A binder for the DUF5991 domain-containing protein of Tenacibaculum finnmarkense has to cover a chemically mixed surface. Aromatic and aliphatic side chains, many on strands, lie beside charged groups and exposed backbone, and burying the first kind must not strand the second without partners. The starting design is a helical minibinder of 64 residues. Nothing here has been tested at the bench; structures and outcomes alike are model predictions.

Target sequence: MELDYDPILNAQDVDSRWVNDIKFKKDLVEDNVYHVSYTNGAFFLRITMVKNIDGISKINDIDDVSKMFLKTNKIETNENLFQNFWVNKFSYKTRPFRVDSVSNISIYYNINIKKDSVFFSGQGYKTNFYDLCYAKENKDTLNIFYKKTIEGTDYNKSDNPIAKIFKKDNKYFVISSAIKDVPVLLTKE

Starting binder: SVSKKEREDGYLLVRQIMKMVVEIGLKDELDKVAEKMAKILKKILGFSDKEAEKAVKRALKEFQ

Predicted starting complex, target first:
Amino acid sequence: MELDYDPILNAQDVDSRWVNDIKFKKDLVEDNVYHVSYTNGAFFLRITMVKNIDGISKINDIDDVSKMFLKTNKIETNENLFQNFWVNKFSYKTRPFRVDSVSNISIYYNINIKKDSVFFSGQGYKTNFYDLCYAKENKDTLNIFYKKTIEGTDYNKSDNPIAKIFKKDNKYFVISSAIKDVPVLLTKE
Amino acid sequence: SVSKKEREDGYLLVRQIMKMVVEIGLKDELDKVAEKMAKILKKILGFSDKEAEKAVKRALKEFQ
């Protein structure tokens, strides 16, 4: 595709916020070295300079010192791996809890599965989270993984799946420690 | 050849590196930066010669 300075497509189709997370740092020991790194300090480019005969600094080289940066971003942007029939909005409402002598409150959980994004939220009695997730299908289950807290608490932050959805007899069930450690029936919206 | 997203990501990386090079006072070195970054794009992202050249030229224009 030929590059055009005003193509709408270039602005609309790319999430480029990872670029804002890279940092440019002078090396602590070598005056002639700069590093390009992630927020957490992993270096992936090393920029070296040299002084010419007049003492003026010139760029000598830019070296790839880690291939992880681009592979990680490539993997992150393509994290969701599942068939289209999983694309649904699901909800679960608990039975009302008595919280004092006059009040009953429910907790409402929502799982919104889109082709390129997954959201998991819980709101109600002592419950307030709204997470961006990603999902991977494994046999008959959809494993939902925490990616980022959008709002509320981040107590769902984990490397393990925060929810698993499976289909049985045209019904959908979820197991999640954020809900209940046994399967609960989802309402398909 | 690379996807549209990979092409955009490569351009944005080059642009960010050039911005940082300018910030440390080496704006006169951007042609060298473009040369080196074109090689990085080909090596890391699998850009073709044409794709890498277009990405670095696009980024370089923003600093003229």

Each trial alters the template, meaning the best design so far, and is compared with it. Replacements always refer to the binder.

Trial 1 is p.Leu26Ile, in the loop between the helices, where leucine rests against target Met49, Ser57 and Ile59. Logged as worsened in predicted affinity. The variant has no reliable pose. Isoleucine is just as greasy but branches closer to the backbone, so shape may matter here. The template stands.

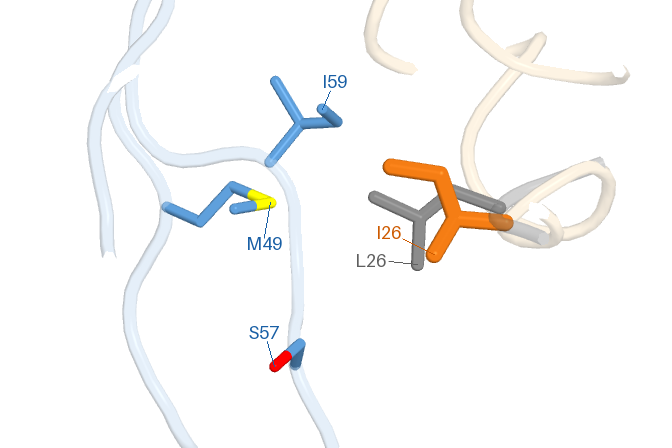
p.Leu26Ile overlaid on the earlier pose near target Met49, Ser57 and Ile59, with the old side chain gray, the new one orange and target residues blue. Dashes in these pictures mark polar contacts in a single prediction; the text goes by what most predictions agree on, which may be fewer bonds.

Trial 2 is p.Met20Tyr, in helix 1, where methionine lies against target Phe24. My read: probably a large loss in predicted affinity, so it is dropped. No dependable placement emerges. One possibility is that tyrosine's hydroxyl finds no partner in nonpolar surroundings.

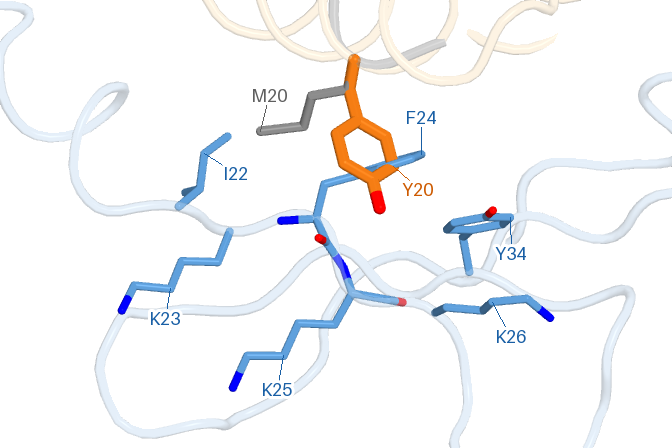
p.Met20Tyr overlaid on the earlier pose near target Ile22, Phe24 and Tyr34.

Trial 3 is p.Glu29Lys, in helix 2. The glutamate touches target Lys58 and Ile59, forming a salt bridge with the former and a hydrogen bond to the backbone of the latter. The computed verdict on this entry is a severely impaired binder, and the template stays. Its position on the target is uncertain. Reversing the charge presumably replaces attraction to Lys58 with repulsion.

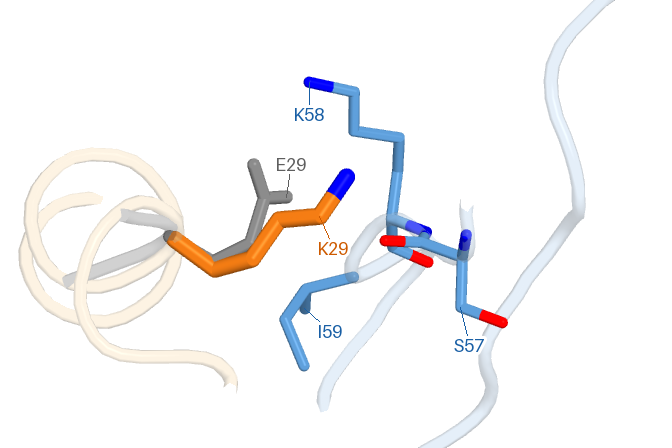
p.Glu29Lys overlaid on the earlier pose beside target Ser57, Lys58 and Ile59.

Trial 4 is p.Ile24Phe, late in helix 1, where isoleucine meets target Phe24 and Tyr34. Predicted affinity class: heavily compromised. The variant finds no convincing pose and is set aside. A rigid ring may be too bulky beside these target aromatics.

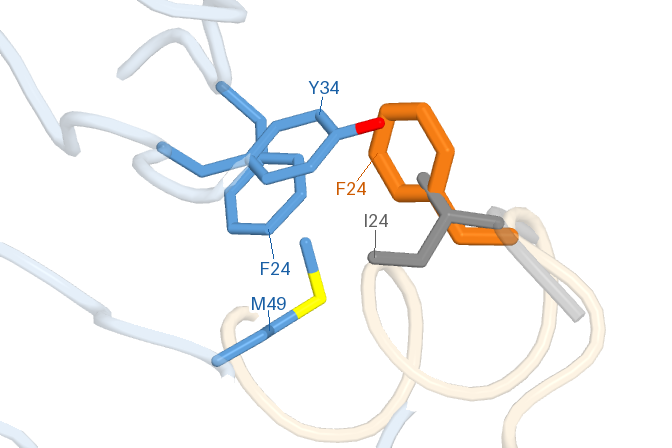
p.Ile24Phe overlaid on the earlier pose near target Phe24, Tyr34 and Met49.

Trial 5 combines p.Lys5Leu, p.Asp9Leu and p.Ile17Val in helix 1. Lys5 grazes target Val14, Asp15 and Trp18; Asp9 lies against Trp18 and hydrogen-bonds to it; Ile17 touches target Val36. Logged with modelled affinity worsened, and none is kept. The pose is unresolved. Leucine cannot supply aspartate's hydrogen bond and valine has less reach than isoleucine, but the blame cannot be apportioned.

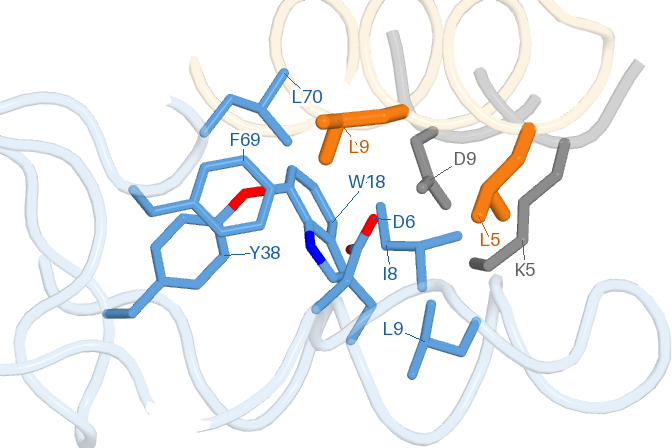
p.Asp9Leu and p.Lys5Leu, with target residues including Leu9, Trp18 and Tyr38.

Trial 6 is p.Met20Arg, at the methionine resting on target Phe24. I read this as a steep drop in expected affinity, leaving the template unchanged. No trustworthy pose results. Burying a charged guanidinium group against a nonpolar patch is probably costly.

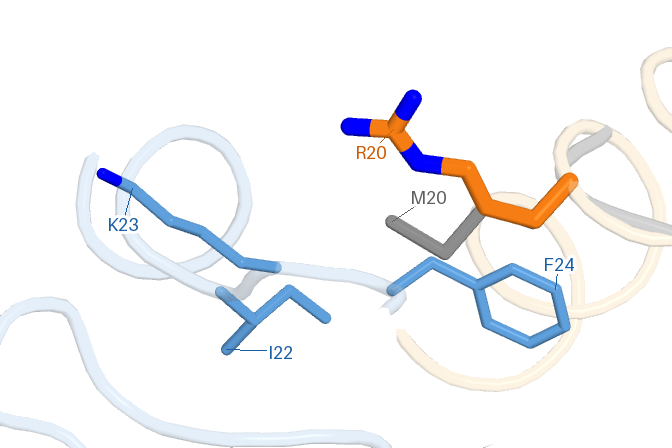
p.Met20Arg overlaid on the earlier pose beside target Ile22, Lys23 and Phe24.

Trial 7 is p.Lys36Leu, in helix 2. The lysine lies along target Asp61 and Ile62 and forms a salt bridge with Asp61. The entry's verdict is a predicted improved binder, which becomes the template. The pose shifts, and leucine touches the same residues without the ionic pairing. An exposed salt bridge often earns little against competing water, so nonpolar cover for Ile62 may be worth more.

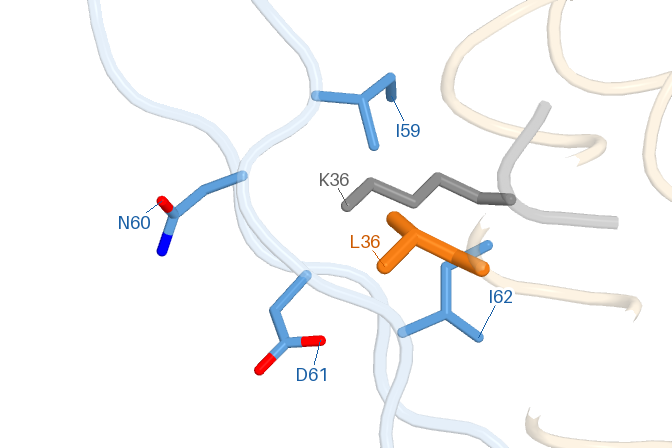
p.Lys36Leu beside target Ile59, Asn60, Asp61 and Ile62.

Trial 8 tries p.Met20Arg on the new template, where methionine touches target Ile22, Lys23 and Phe24. Its computed affinity class is badly compromised, and it is discarded. Again the binder cannot be placed with confidence. The same result in both backgrounds suggests that positive charge suits this spot poorly.

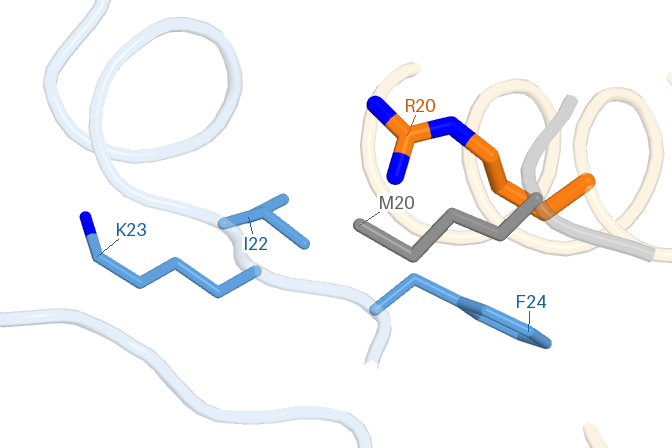
p.Met20Arg with target Ile22, Lys23 and Phe24.

Trial 9 combines p.Glu29Asp, p.Met37Phe and p.Ile44Asn in helix 2. Glu29 holds target Lys58 and Ile59, Met37 covers target Leu45 and Ile62, and Ile44 touches target Asp64. Logged: predicted affinity greatly worsened, template retained. In a shifted pose, Asp29 keeps both the salt bridge and the backbone hydrogen bond, Phe37 touches Leu45 but not Ile62, and Asn44 adds a hydrogen bond to Asp64. Elsewhere, binder Leu26, Lys32 and Ile40 lose contact with target Ser57, Ile59 and Leu45, respectively. Looser packing may outweigh the added hydrogen bond, though no single replacement can be blamed.

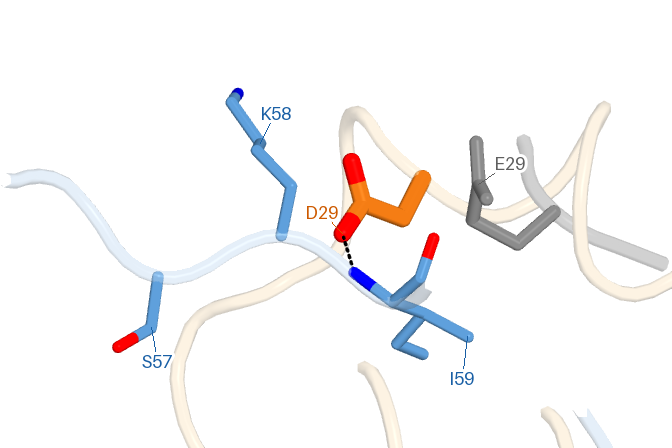
p.Glu29Asp beside target Ser57, Lys58 and Ile59.

Trial 10 is p.Met20Phe, at the methionine contacting target Ile22, Lys23 and Phe24. My read is a probable gain in modelled affinity, and the variant becomes the template. The pose shifts and the ring settles against target Phe24, Tyr34 and Ile47. Binder Asp9 gains a hydrogen bond to target Ser16, and Gln16 gains one to the backbone of target Val19. Binder Ile17 now meets target Phe24, while Ile24 leaves it. A broad, wholly nonpolar ring seems to fit this patch. Tyrosine's result points to the hydroxyl as the difficulty, although it was tried on an earlier template.

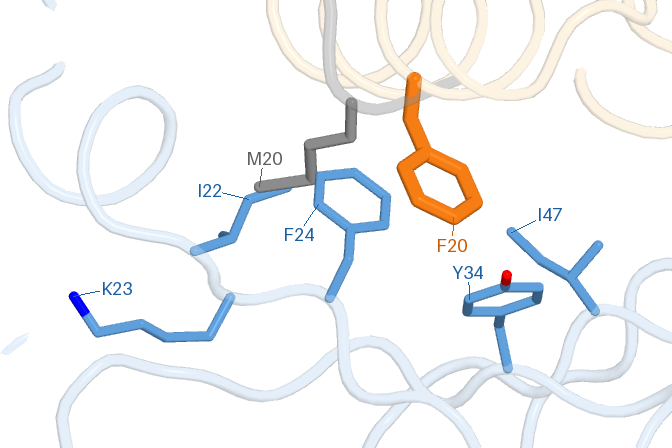
p.Met20Phe with target Ile22, Lys23, Phe24, Tyr34 and Ile47.

Trial 11 is p.Lys5Gln, early in helix 1, where lysine now only brushes target Asp13 and Ser16. This entry is predicted to be a roughly equivalent binder, so the template stays. Glutamine skims Ser16, the pose shifts, and binder Asp9 loses its hydrogen bond and packing with target Trp18. The contacts do not explain why that costs so little, but the charge at position 5 appears dispensable.

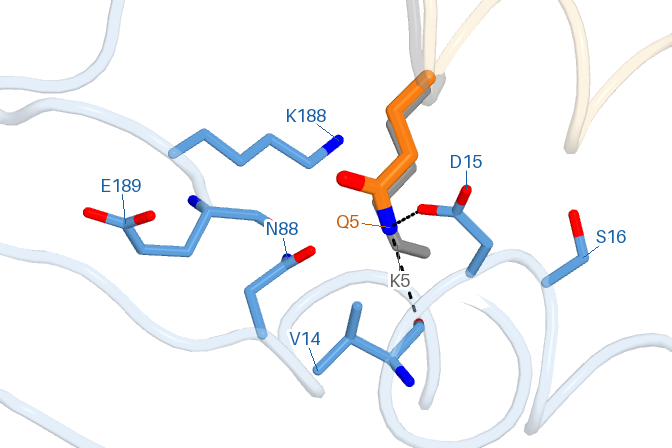
p.Lys5Gln, with the old binder overlaid on the new pose, near target Val14, Asp15 and Ser16.

Trial 12 is p.Ile40Val, in helix 2, where isoleucine spans target Leu45, Ile62, Asp63 and Asp64. Expected affinity class: essentially unaltered, and isoleucine is retained. Valine keeps Leu45 and Ile62 but no longer reaches the aspartates, and binder Asp9 loses its hydrogen bond to target Ser16. The nonpolar contacts are probably what position 40 mainly contributes.

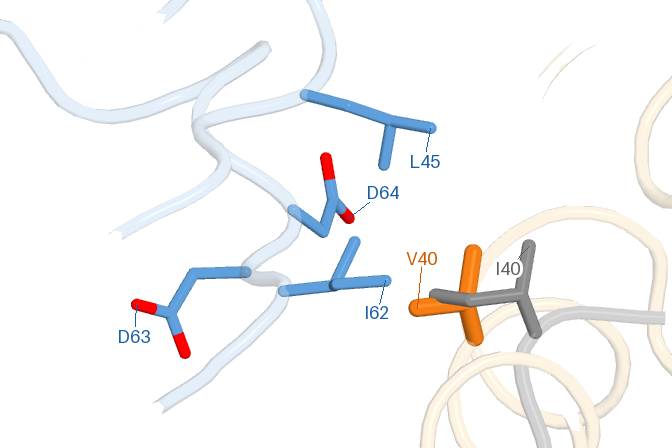
p.Ile40Val beside target Leu45, Ile62, Asp63 and Asp64.

Trial 13 combines p.Glu35Lys, p.Ile44Met and p.Leu45Phe in helix 2. Binder Ile44 touches target Asp64, while binder Glu35 and Leu45 make no persistent target contact. Logged with predicted affinity improved; all three enter the template. Met44 reaches target Phe44 and Leu45 as well as Asp64, and binder Lys32 gains a hydrogen bond to the backbone of target Ile59. Binder Lys35 and Phe45 still have no lasting partner on the target. Methionine's longer, flexible chain is a plausible contributor, but it is not tested alone, and the others could act through the binder's fold or charge.

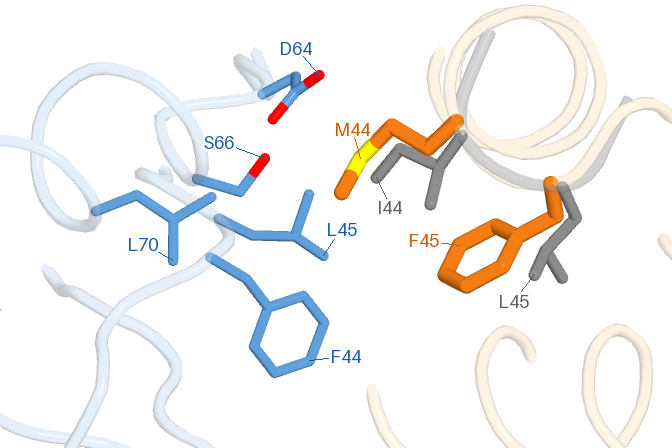
p.Ile44Met and p.Leu45Phe, with target Phe44, Leu45, Asp64, Ser66 and Leu70.

Trial 14 is p.Phe20Leu, at the ring lying against target Phe24, Tyr34 and Ile47. I read a major loss in computed affinity, so phenylalanine stays. Leucine keeps only Phe24, and the pose shifts. The hydrogen bonds from binder Asp9 to target Ser16 and from Gln16 to target Val19 disappear, as does Ile17's contact with target Phe24. Binder Leu13 picks up target Trp18, and Ile24 picks up target Phe24 and Tyr34, evidently without compensating. Hydrophobicity alone seems insufficient; the ring's size and shape may seat the whole helix.

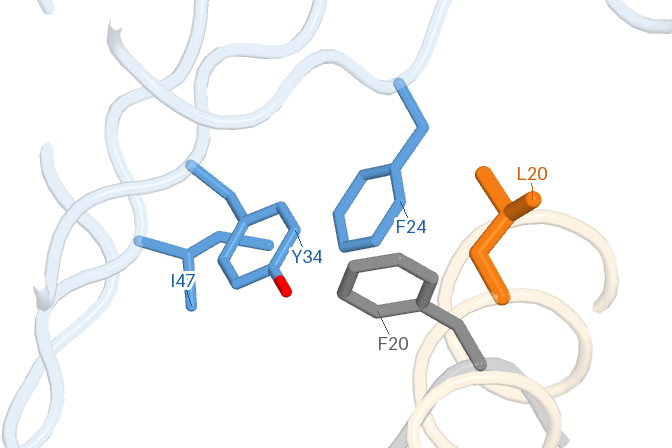
p.Phe20Leu beside target Phe24, Tyr34 and Ile47.

Trial 15 combines p.Leu13Phe and p.Ile17Ala in helix 1 with p.Glu29Asp in helix 2. Leu13 touches target Phe44, Ile17 touches target Phe24 and Val36, and Glu29 engages target Lys58 and Ile59. The modelled verdict for this entry is a strongly impaired binder, and the template holds. No reliable pose is found. Crowding at 13, a cavity at 17 or shorter reach at 29 could each contribute. Asp29 appears in both this trial and trial 9, but never alone.

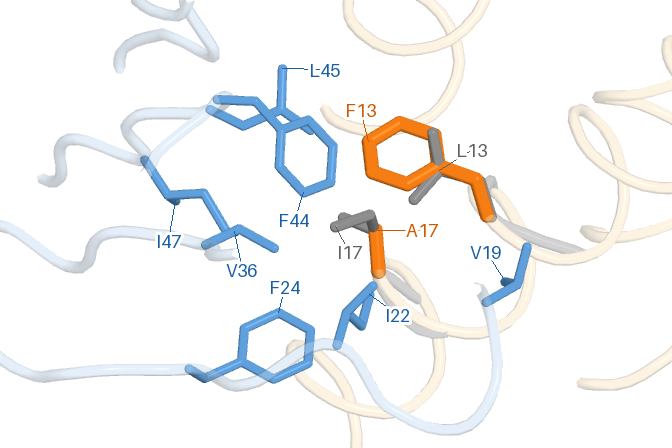
p.Leu13Phe and p.Ile17Ala overlaid on the earlier pose near target Phe24, Val36 and Phe44.

Trial 16 is p.Glu29Tyr, at the glutamate paired with target Lys58 and the Ile59 backbone. Predicted affinity class: severely compromised, so it is not adopted. The binder takes a different pose, with Tyr29 against target Trp18 and Leu81. Together with the lysine result, this suggests that the carboxylate helps fix the binder's orientation.

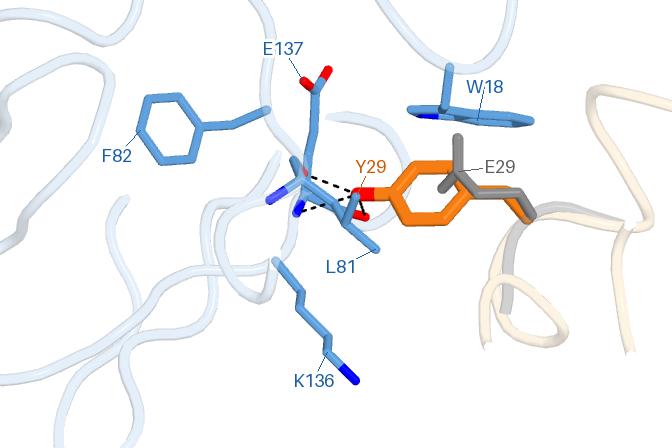
p.Glu29Tyr, with the old binder overlaid on the new pose, near target Trp18, Leu81 and Phe82.

The best design overall comes from trial 13 and carries p.Met20Phe, p.Glu35Lys, p.Lys36Leu, p.Ile44Met and p.Leu45Phe. Its predicted affinity is far better than that of the start, and its interface is modelled with confidence.

Final binder: SVSKKEREDGYLLVRQIMKFVVEIGLKDELDKVAKLMAKILKKMFGFSDKEAEKAVKRALKEFQ

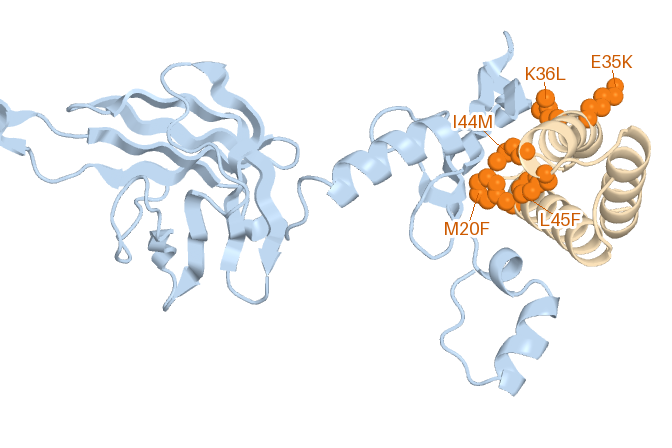
The whole final complex, with the target pale blue, the binder pale orange and side chains that differ from the start as orange spheres.

For this target, the predictions favor a nonpolar face held in register by an acidic anchor. The clearest preferences are phenylalanine at binder position 20, against target Phe24, Tyr34 and Ile47, and glutamate at 29, against target Lys58 and the Ile59 backbone. Leucine is favored over isoleucine at 26, beside target Met49 and Ile59, and over lysine at 36, beside target Ile62. Position 40 accepts isoleucine or valine against target Leu45 and Ile62, and position 5 accepts lysine or glutamine.

Binder Leu13, Ile17, Met37 and Met44 extend the nonpolar face, while Asp9, Gln16 and Lys32 supply hydrogen bonds, though none of these is tested alone. The predictions argue against arginine, tyrosine or leucine at 20, phenylalanine at 24, and lysine or tyrosine at 29.